A glutamate on an exposed helix sits in the middle of this binding site, flanked by nonpolar leucine and methionine side chains. The target is a four-helix bundle protein from Candidatus Wildermuthbacteria, possibly one domain of it, and the binder is a nanobody. Every structure and binding verdict here is computed rather than measured.

Target sequence: MNLNRWKTFTKSQQLLMIGSEIMRANVWQRKDDEKFLGALERGMHLIKLCQLDEKWQNAKAMLAGLQEEFQKFSTKSRVDDTSVLYRAL

Starting nanobody: QVQLVESGGGLVQPGGSLRLSCAASGFTLSDYPLAWFRQAPGKEREGVSWLYTLIGTTTYVDSVKDRFTISRHNANNTVYLQMNMLKPEDTAIYYCAAQSPESFSRGAEEFEYWGQGTQVTVSS

Here is the predicted structure of the unmutated complex.
């Protein structure tokens, strides 16, 4: 997914794509570490694309907070259910 | 164009250490998930270590866990594999690899960019 294509989606579509990676991370959490970390890596990529999209200019703090929570789950400094990331959307 | 160039291989005694380097050109390593693979004679290429570049997490195959460390140095666009407590079964050609972050998977077939490989030989 490149930035130019990403910008063609609405904010709602962009949230659904990020949410899909969060749901995939939730499915694999504590079951398959490769698939879990892969979902967080892909989701982080989409969050970074949102940070470059003007549609999100009024949500910079939310995007930065979501990025921090992804990193906490990836390093296992946070081990609770990743579905909380979905609710933060 | 994208190039990955490995170095640091060689002959080492059991219990010894080596540090492999992989220098990238034509792209910024911090944007790509990275891995080290190895291939022993007569065997299939296997994954050794992975760097989930955006989330910053590292993982290892069980046989090298606590002996090998993958790291990167962004200022020189280089990824490293520090190999300690080397065993004869670590003898292989070691490959550096990179893939697109949008399709991340640990399998060798998911990696688009490869170096030429560097030989590591562990023998008494």
């Amino acid at each position: 997914m490149n930035l130019n294509r990403w910008k063609t989606f609405t904010k709602s579509q962009q949230l659904l794509m990020i949410g899909s990676e969060i749901m995939r991370a939730n499915v694999w959490q504590r079951k398959d570490d490769e698939k879990f970390l892969g979902a967080l890596e892909r989701g982080m990529h989409l969050i970074k694309l949102c940070q470059l999209d003007e549609k999100w200019q009024n949500a910079k703090a939310m995007l930065a907070g979501l990025q921090e929570e992804f990193q906490k789950f990836s390093t296992k400094s946070r081990v609770d259910d990743t579905s909380v990331l979905y609710r933060a959307l | 164009q994208v190039q990955l160039v490995e170095s640091g291989g060689g002959l080492v005694q059991p219990g010894g250490s080596l540090r492999l380097s992989c220098a990238a050109s034509g792209f910024t390593l911090s944007d790509y998930p990275l891995a080290w693979f190895r291939q022993a004679p007569g065997k299939e290429r296997e994954g050794v270590s992975w760097l989930y570049t955006l989330i910053g997490t590292t993982t290892y195959v069980d046989s090298v866990k606590d002996r090998f460390t993958i790291s990167r140095h962004n200022a020189n666009n280089t990824v490293y594999l520090q190999m300690n407590m080397l065993k004869p079964e670590d003898t292989a050609i070691y490959y550096c690899a990179a893939q697109s972050p949008e399709s991340f998977s640990r399998g060798a077939e998911e990696f688009e960019y490869w170096g030429q490989g560097t030989q590591v030989t562990v023998s008494s």

Numbering runs sequentially along each chain, without an antibody scheme. The glutamate is target E41, and the nanobody reaches it with all three binding loops: P33 from CDR1, Y52 through I55 from CDR2, and F104 from CDR3. Each trial alters the best design so far, the incumbent, and is compared with it. All substitutions are in the binder.

Trial 1. Suppose I55F and R106H are swapped in together. Is that an upgrade for binding?

Prediction: No, a large downgrade. In the incumbent, I55 nestles among target L37, L40, M44 and S74, while R106 in CDR3 meets target E34. The variant cannot be placed reliably on the target. A phenyl ring may crowd the isoleucine's niche, or histidine may suit the acidic E34 less well, but the two effects cannot be separated.

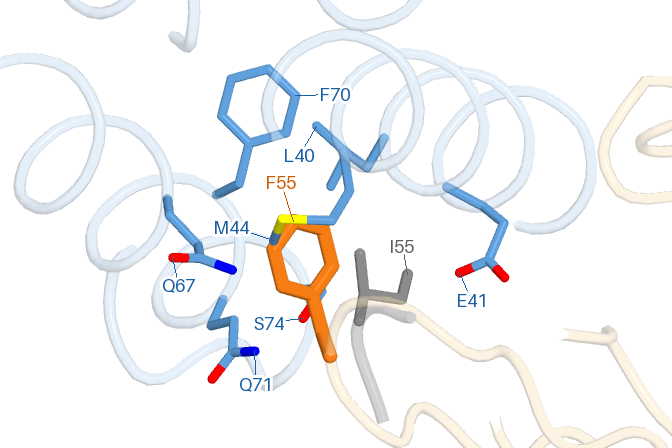
I55F is overlaid on the earlier pose, with the old side chain gray, the new one orange and target residues, including L40, M44 and S74, blue. In every panel, a dashed line is a polar contact in that particular model; a bond that most other predictions lack is treated as absent in the text.

Trial 2. Does L54F leave binding increased, decreased or unchanged?

Prediction: Increased. Like leucine, F54 lies against target E41, M44, H45 and K48 and makes a backbone hydrogen bond to E41. Its neighbor I55 gains a backbone hydrogen bond to target Q71. The broad ring probably covers this stretch of helix more fully. L54F is carried forward.

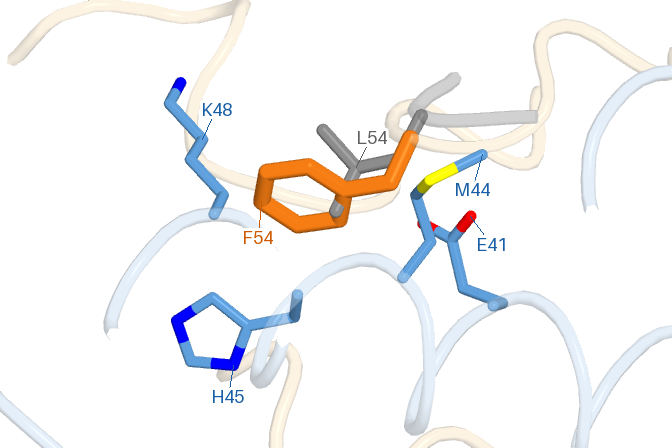
L54F is shown with target E41, M44, H45 and K48.

Trial 3. Is binding lower or higher after Y52K?

Prediction: Much lower. Y52 rests on target L37 and E41, and with lysine no dependable pose emerges. A positive charge near E41 looks attractive, but a thin, flexible chain probably cannot replace the tyrosine's flat packing surface.

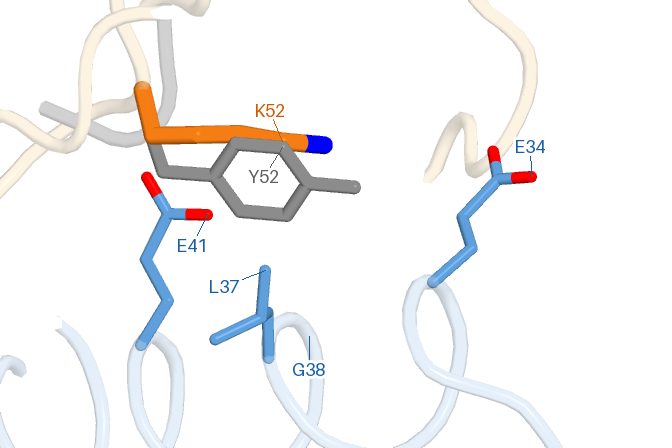
Y52K appears beside target E34, L37, G38 and E41.

Trial 4. Does the Y52S variant retain, exceed or fall short of the incumbent's binding?

Prediction: It falls far short. Serine keeps a hydroxyl but gives up the ring that spans target L37 and E41, and the complex becomes uncertain. So short a side chain likely leaves a gap.

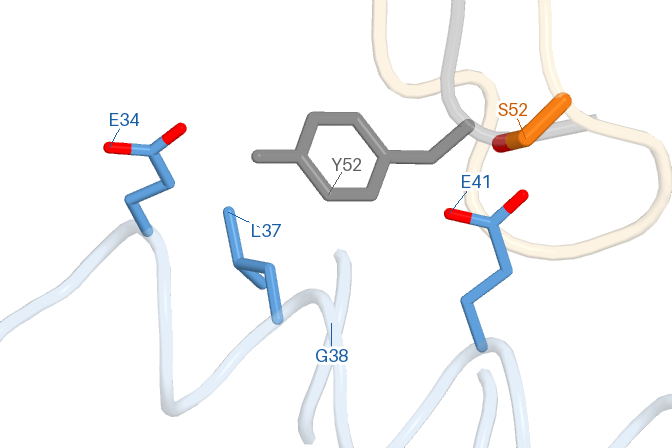
Y52S is drawn with target E34, L37, G38 and E41.

Trial 5. Would swapping in F54P be an upgrade for binding?

Prediction: No, a severe downgrade. The variant has no trustworthy bound arrangement. Proline removes the ring lying along target M44, H45 and K48, restricts the loop's shape and lacks a backbone NH to offer target E41. Any of these could contribute.

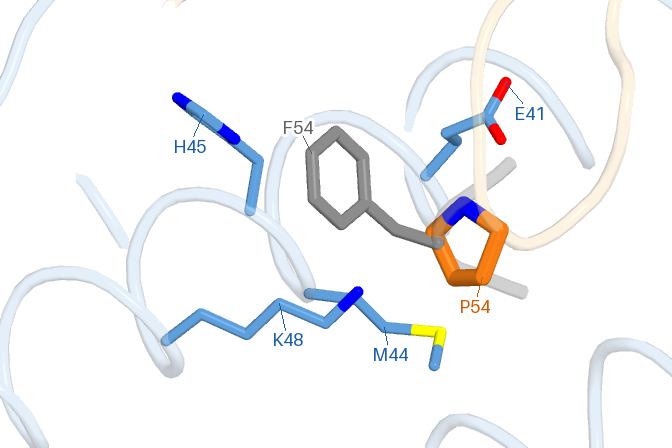
F54P is viewed against target E41, M44, H45 and K48.

Trial 6. How would you classify binding after F54K: increased, decreased or unchanged?

Prediction: Decreased. Lysine touches the same target residues as phenylalanine and keeps the backbone hydrogen bond to E41, while binder T53 even gains a hydrogen bond to that glutamate. Similar contacts can hide different chemistry: lysine offers less nonpolar surface and brings a positive charge near target K48, which may explain the loss.

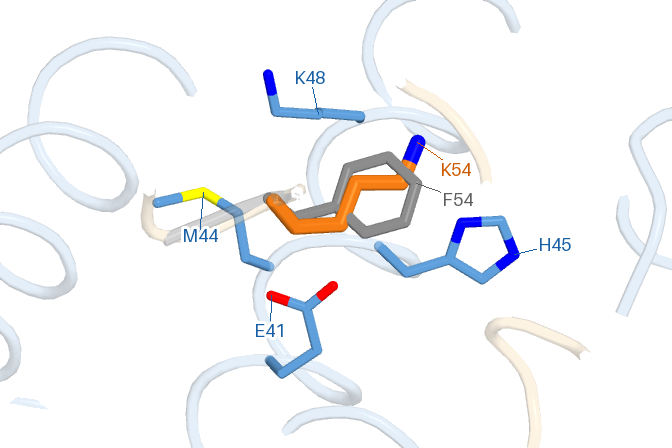
F54K is shown among target E41, M44, H45 and K48.

Trial 7. After Y52R, is binding lower or higher?

Prediction: Far lower. The tyrosine's contacts with target L37 and E41 give way to an unresolved pose. Arginine has a flat tip and could pair with a glutamate, yet it seems a poor stand-in for an uncharged ring beside a leucine.

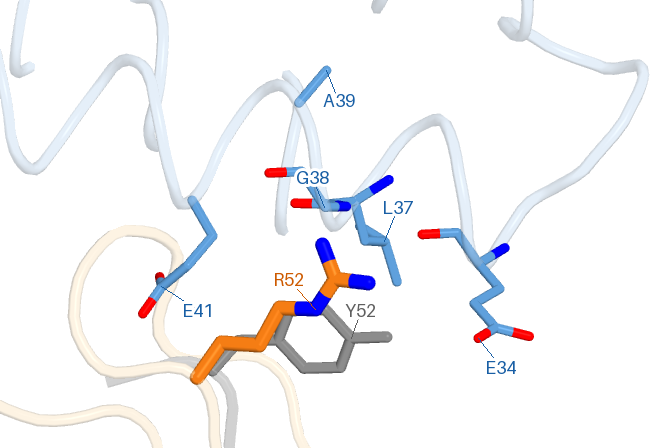
Y52R is overlaid on the earlier pose near target E34, L37, G38 and E41.

Trial 8. Does S100I retain, exceed or fall short of the incumbent's binding?

Prediction: It retains it. S100 in CDR3 only grazes target M1, and isoleucine finds no lasting contact, so its added nonpolar surface apparently goes unused. Binder T57 loses its packing against target L37 at no evident cost. The incumbent keeps S100.

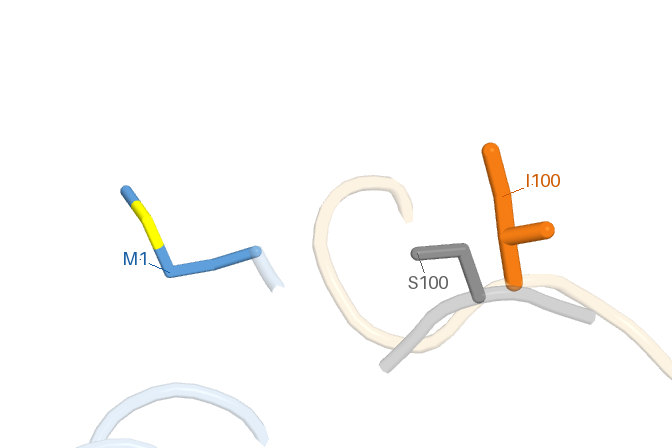
S100I is drawn with target M1.

Trial 9. Suppose D31N is swapped in. Is that an upgrade for binding?

Prediction: No, more of a wash. D31 in CDR1 just brushes target K48, and asparagine makes no consistent contact. The negative charge seems to matter little in this design, and the substitution is not kept.

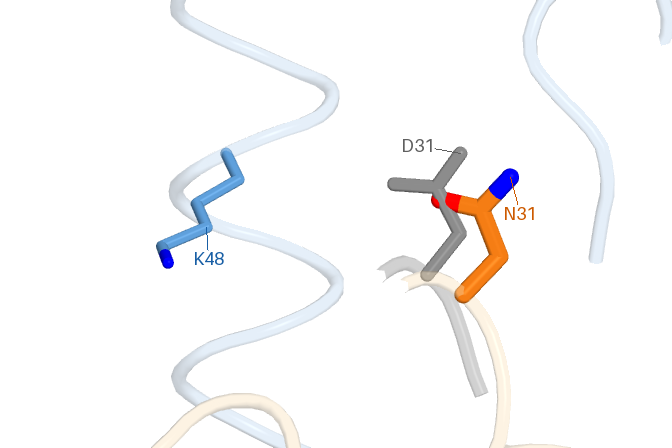
D31N appears with target K48.

Trial 10. With E110S, is binding increased, decreased or unchanged?

Prediction: Increased. Neither side chain at this CDR3 position stays in touch with the target, and binder T57 loses its packing against target L37, so the contacts do not explain the gain. An indirect effect on loop shape or overall charge is possible. E110S joins L54F in the incumbent.

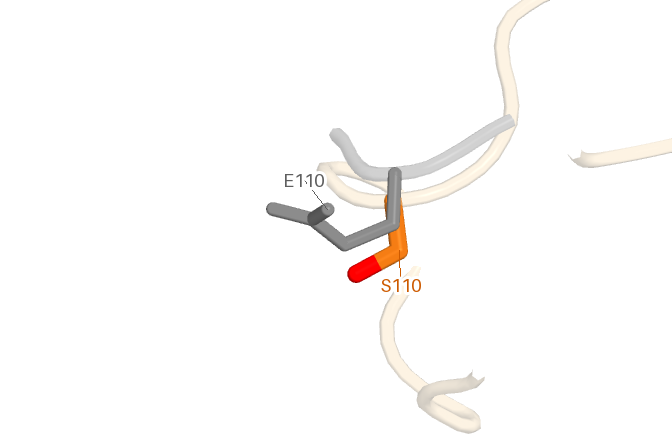
E110S is shown with no target residue close enough to draw.

Trial 11. Is binding lower or higher after T57R and Q99V together?

Prediction: Higher. T57 in CDR2 only skims target L37 and S74, whereas arginine leans on S74 and hydrogen bonds to its backbone. Position 99 in CDR3 has no regular target contact before or after, and binder F104 stops packing against target R42. Arginine's reach is a plausible source of the gain, though valine could help indirectly. Both substitutions are carried forward.

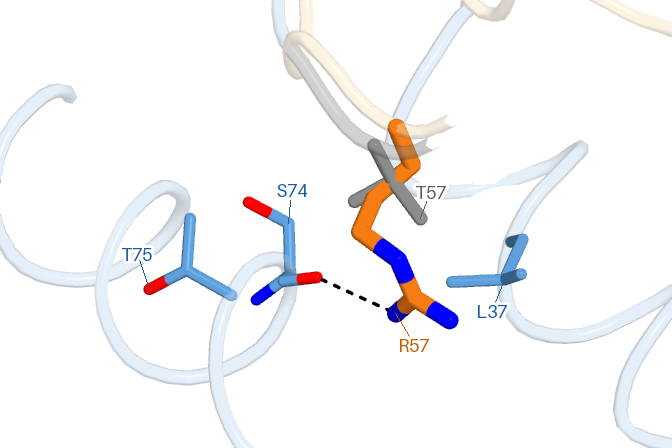
T57R is shown beside target L37, S74 and T75.

Trial 12. Does a variant with T53D and I55V retain, exceed or fall short of the incumbent's binding?

Prediction: It falls far short. T53 and I55 both make backbone hydrogen bonds to target E41, and the variant yields no convincing pose. Aspartate could repel that glutamate, while valine offers less bulk to target L37, L40 and M44. Either or both may be responsible.

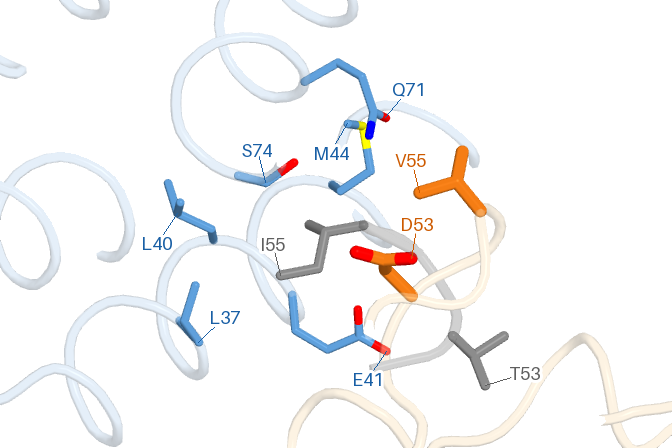
T53D and I55V are overlaid on the earlier pose near target L37, L40, E41 and M44.

Trial 13. Would Y52V be an upgrade for binding?

Prediction: No, a steep downgrade. Without the tyrosine against target L37 and E41, the nanobody's placement is again uncertain. Valine is nonpolar but short and branched, which suggests that hydrophobic character alone is not enough here.

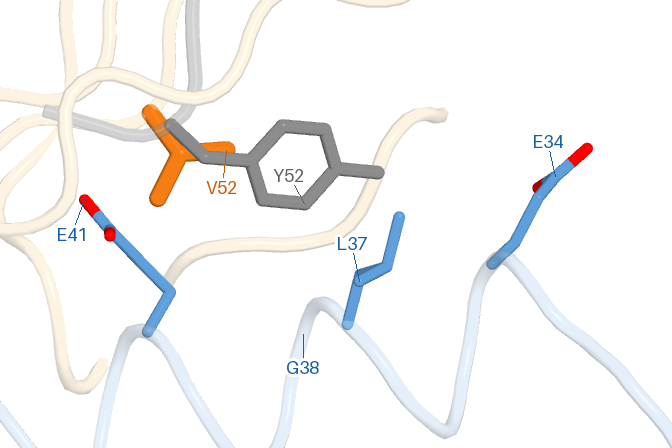
Y52V is laid onto the earlier pose beside target E34, L37, G38 and E41.

Trial 14. Do Y52N and P101T together leave binding increased, decreased or unchanged?

Prediction: Greatly decreased. The pair replaces both the ring on target L37 and E41 and the CDR3 proline on target H45, and no reliable complex results. Earlier trials make Y52N a likely cause, but the effect of P101T is unknown.

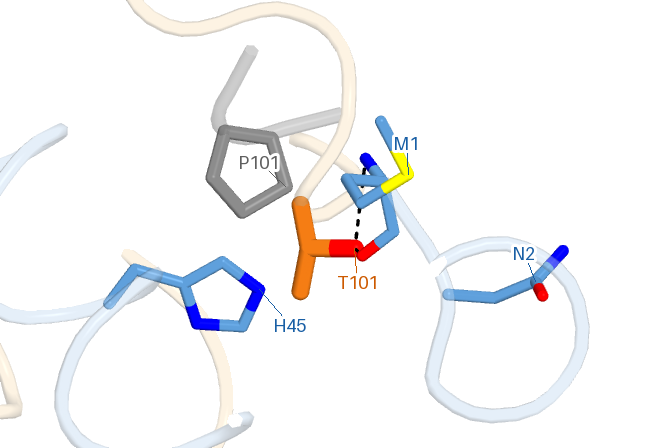
P101T is drawn with target M1, N2 and H45.

Trial 15. Is binding lower or higher with F54Y and P101M?

Prediction: Lower. Tyrosine preserves the phenylalanine's contacts, and methionine extends the proline's reach from target H45 to E41 and R42 as well. Binder I55 also gains packing on E41. However, binder P33, E102 and F104 lose packing against target E41, M1 and G38, respectively. The added bulk may nudge the loops out of position, though neither substitution can be singled out.

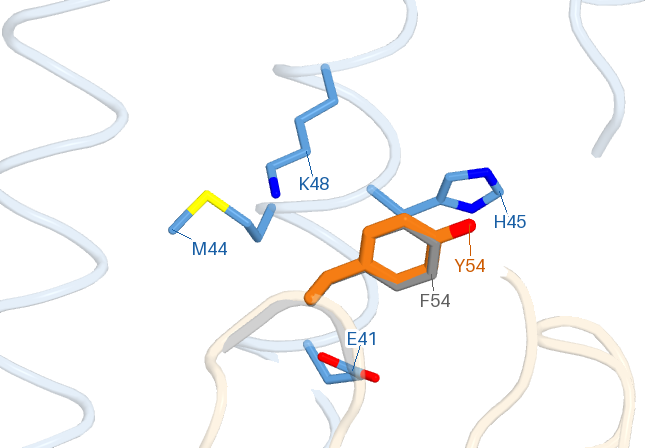
F54Y appears with target E41, M44, H45 and K48.

Trial 16. Does F54D with T59I retain, exceed or fall short of the incumbent's binding?

Prediction: It falls far short. The variant settles into no clear pose. Aspartate trades the ring for a small negative group near target E41, probably costing packing and adding repulsion. T59 in CDR2 has only a glancing contact with target L37, but its replacement may contribute too.

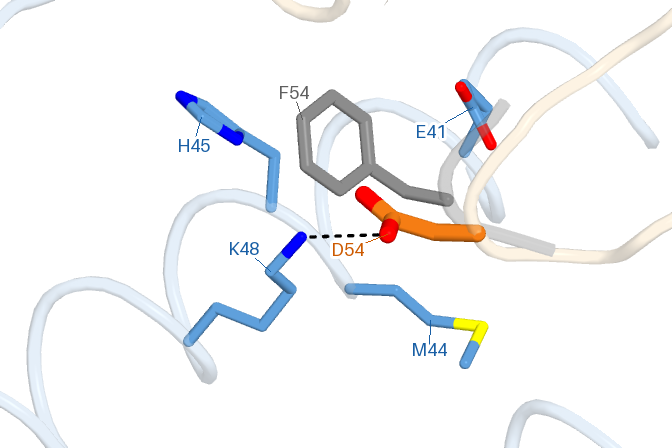
F54D is viewed against target E41, M44, H45 and K48.

Trial 17. Suppose Y52F and I55V are swapped in. Is that an upgrade for binding?

Prediction: No, a large downgrade. F52 still lies on target L37 and E41, and V55 keeps the backbone hydrogen bonds to target E41 and Q71. Valine packs against target L40, E41 and S74 but no longer reaches L37 or M44. That lost nonpolar contact, the missing tyrosine hydroxyl or both may explain why such small changes cost so much.

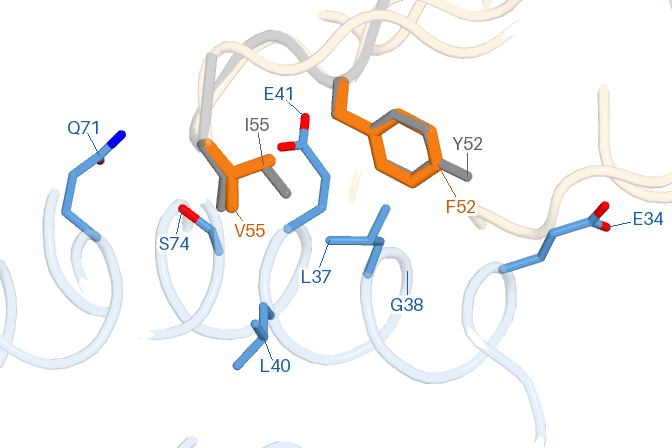
Y52F and I55V are shown with target residues including L37, L40, E41, Q71 and S74.

Trial 18. After R57S, is binding increased, decreased or unchanged?

Prediction: Decreased. Serine gives up arginine's packing on target S74 and the hydrogen bond to that residue's backbone, leaving only faint contact with target L37 and S74. This supports a contribution from the long arginine side chain, without settling whether Q99V also helps. R57 stays.

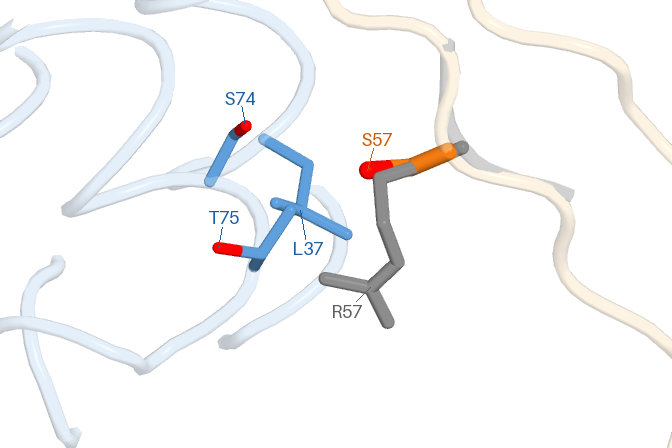
R57S is drawn beside target L37, S74 and T75.

The best design overall comes from trial 11 and carries L54F, T57R, Q99V and E110S. Its predicted binding is far better than that of the start. Its interface is modeled with confidence and includes salt bridges from binder D31 to target K48 and from binder R106 to target E34.

Final nanobody: QVQLVESGGGLVQPGGSLRLSCAASGFTLSDYPLAWFRQAPGKEREGVSWLYTFIGRTTYVDSVKDRFTISRHNANNTVYLQMNMLKPEDTAIYYCAAVSPESFSRGAESFEYWGQGTQVTVSS

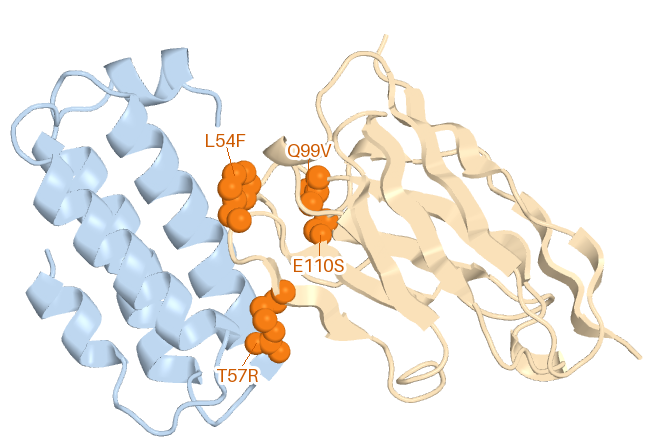
The whole final complex has the target in pale blue, the binder in pale orange and the side chains that differ from the start as orange spheres.

The predictions favor a binder whose CDR2 hydrogen bonds to target E41 through the backbone of positions 53 to 55 and surrounds it with closely fitting side chains. Position 52 does best as tyrosine, lying on target L37 and E41. Position 54 prefers a large nonpolar side chain along target M44, H45 and K48, with phenylalanine the best tried. Isoleucine at 55 fits the patch formed by target L37, L40 and M44, and every variant replacing it fares much worse, although each carries a second substitution. At 57, arginine's reach to the backbone of target S74 is favored over a short serine.

Around this core, the favored design keeps P101, F104 and R106 against the target helix. It also has serine at 110, a benefit the contacts leave unexplained, and valine at 99, whose own effect is untested. The predictions argue against small or positively charged residues at 52 and against proline or lysine at 54. Less directly, from paired substitutions, they also warn against aspartate at 53 or 54, close to the target's central glutamate.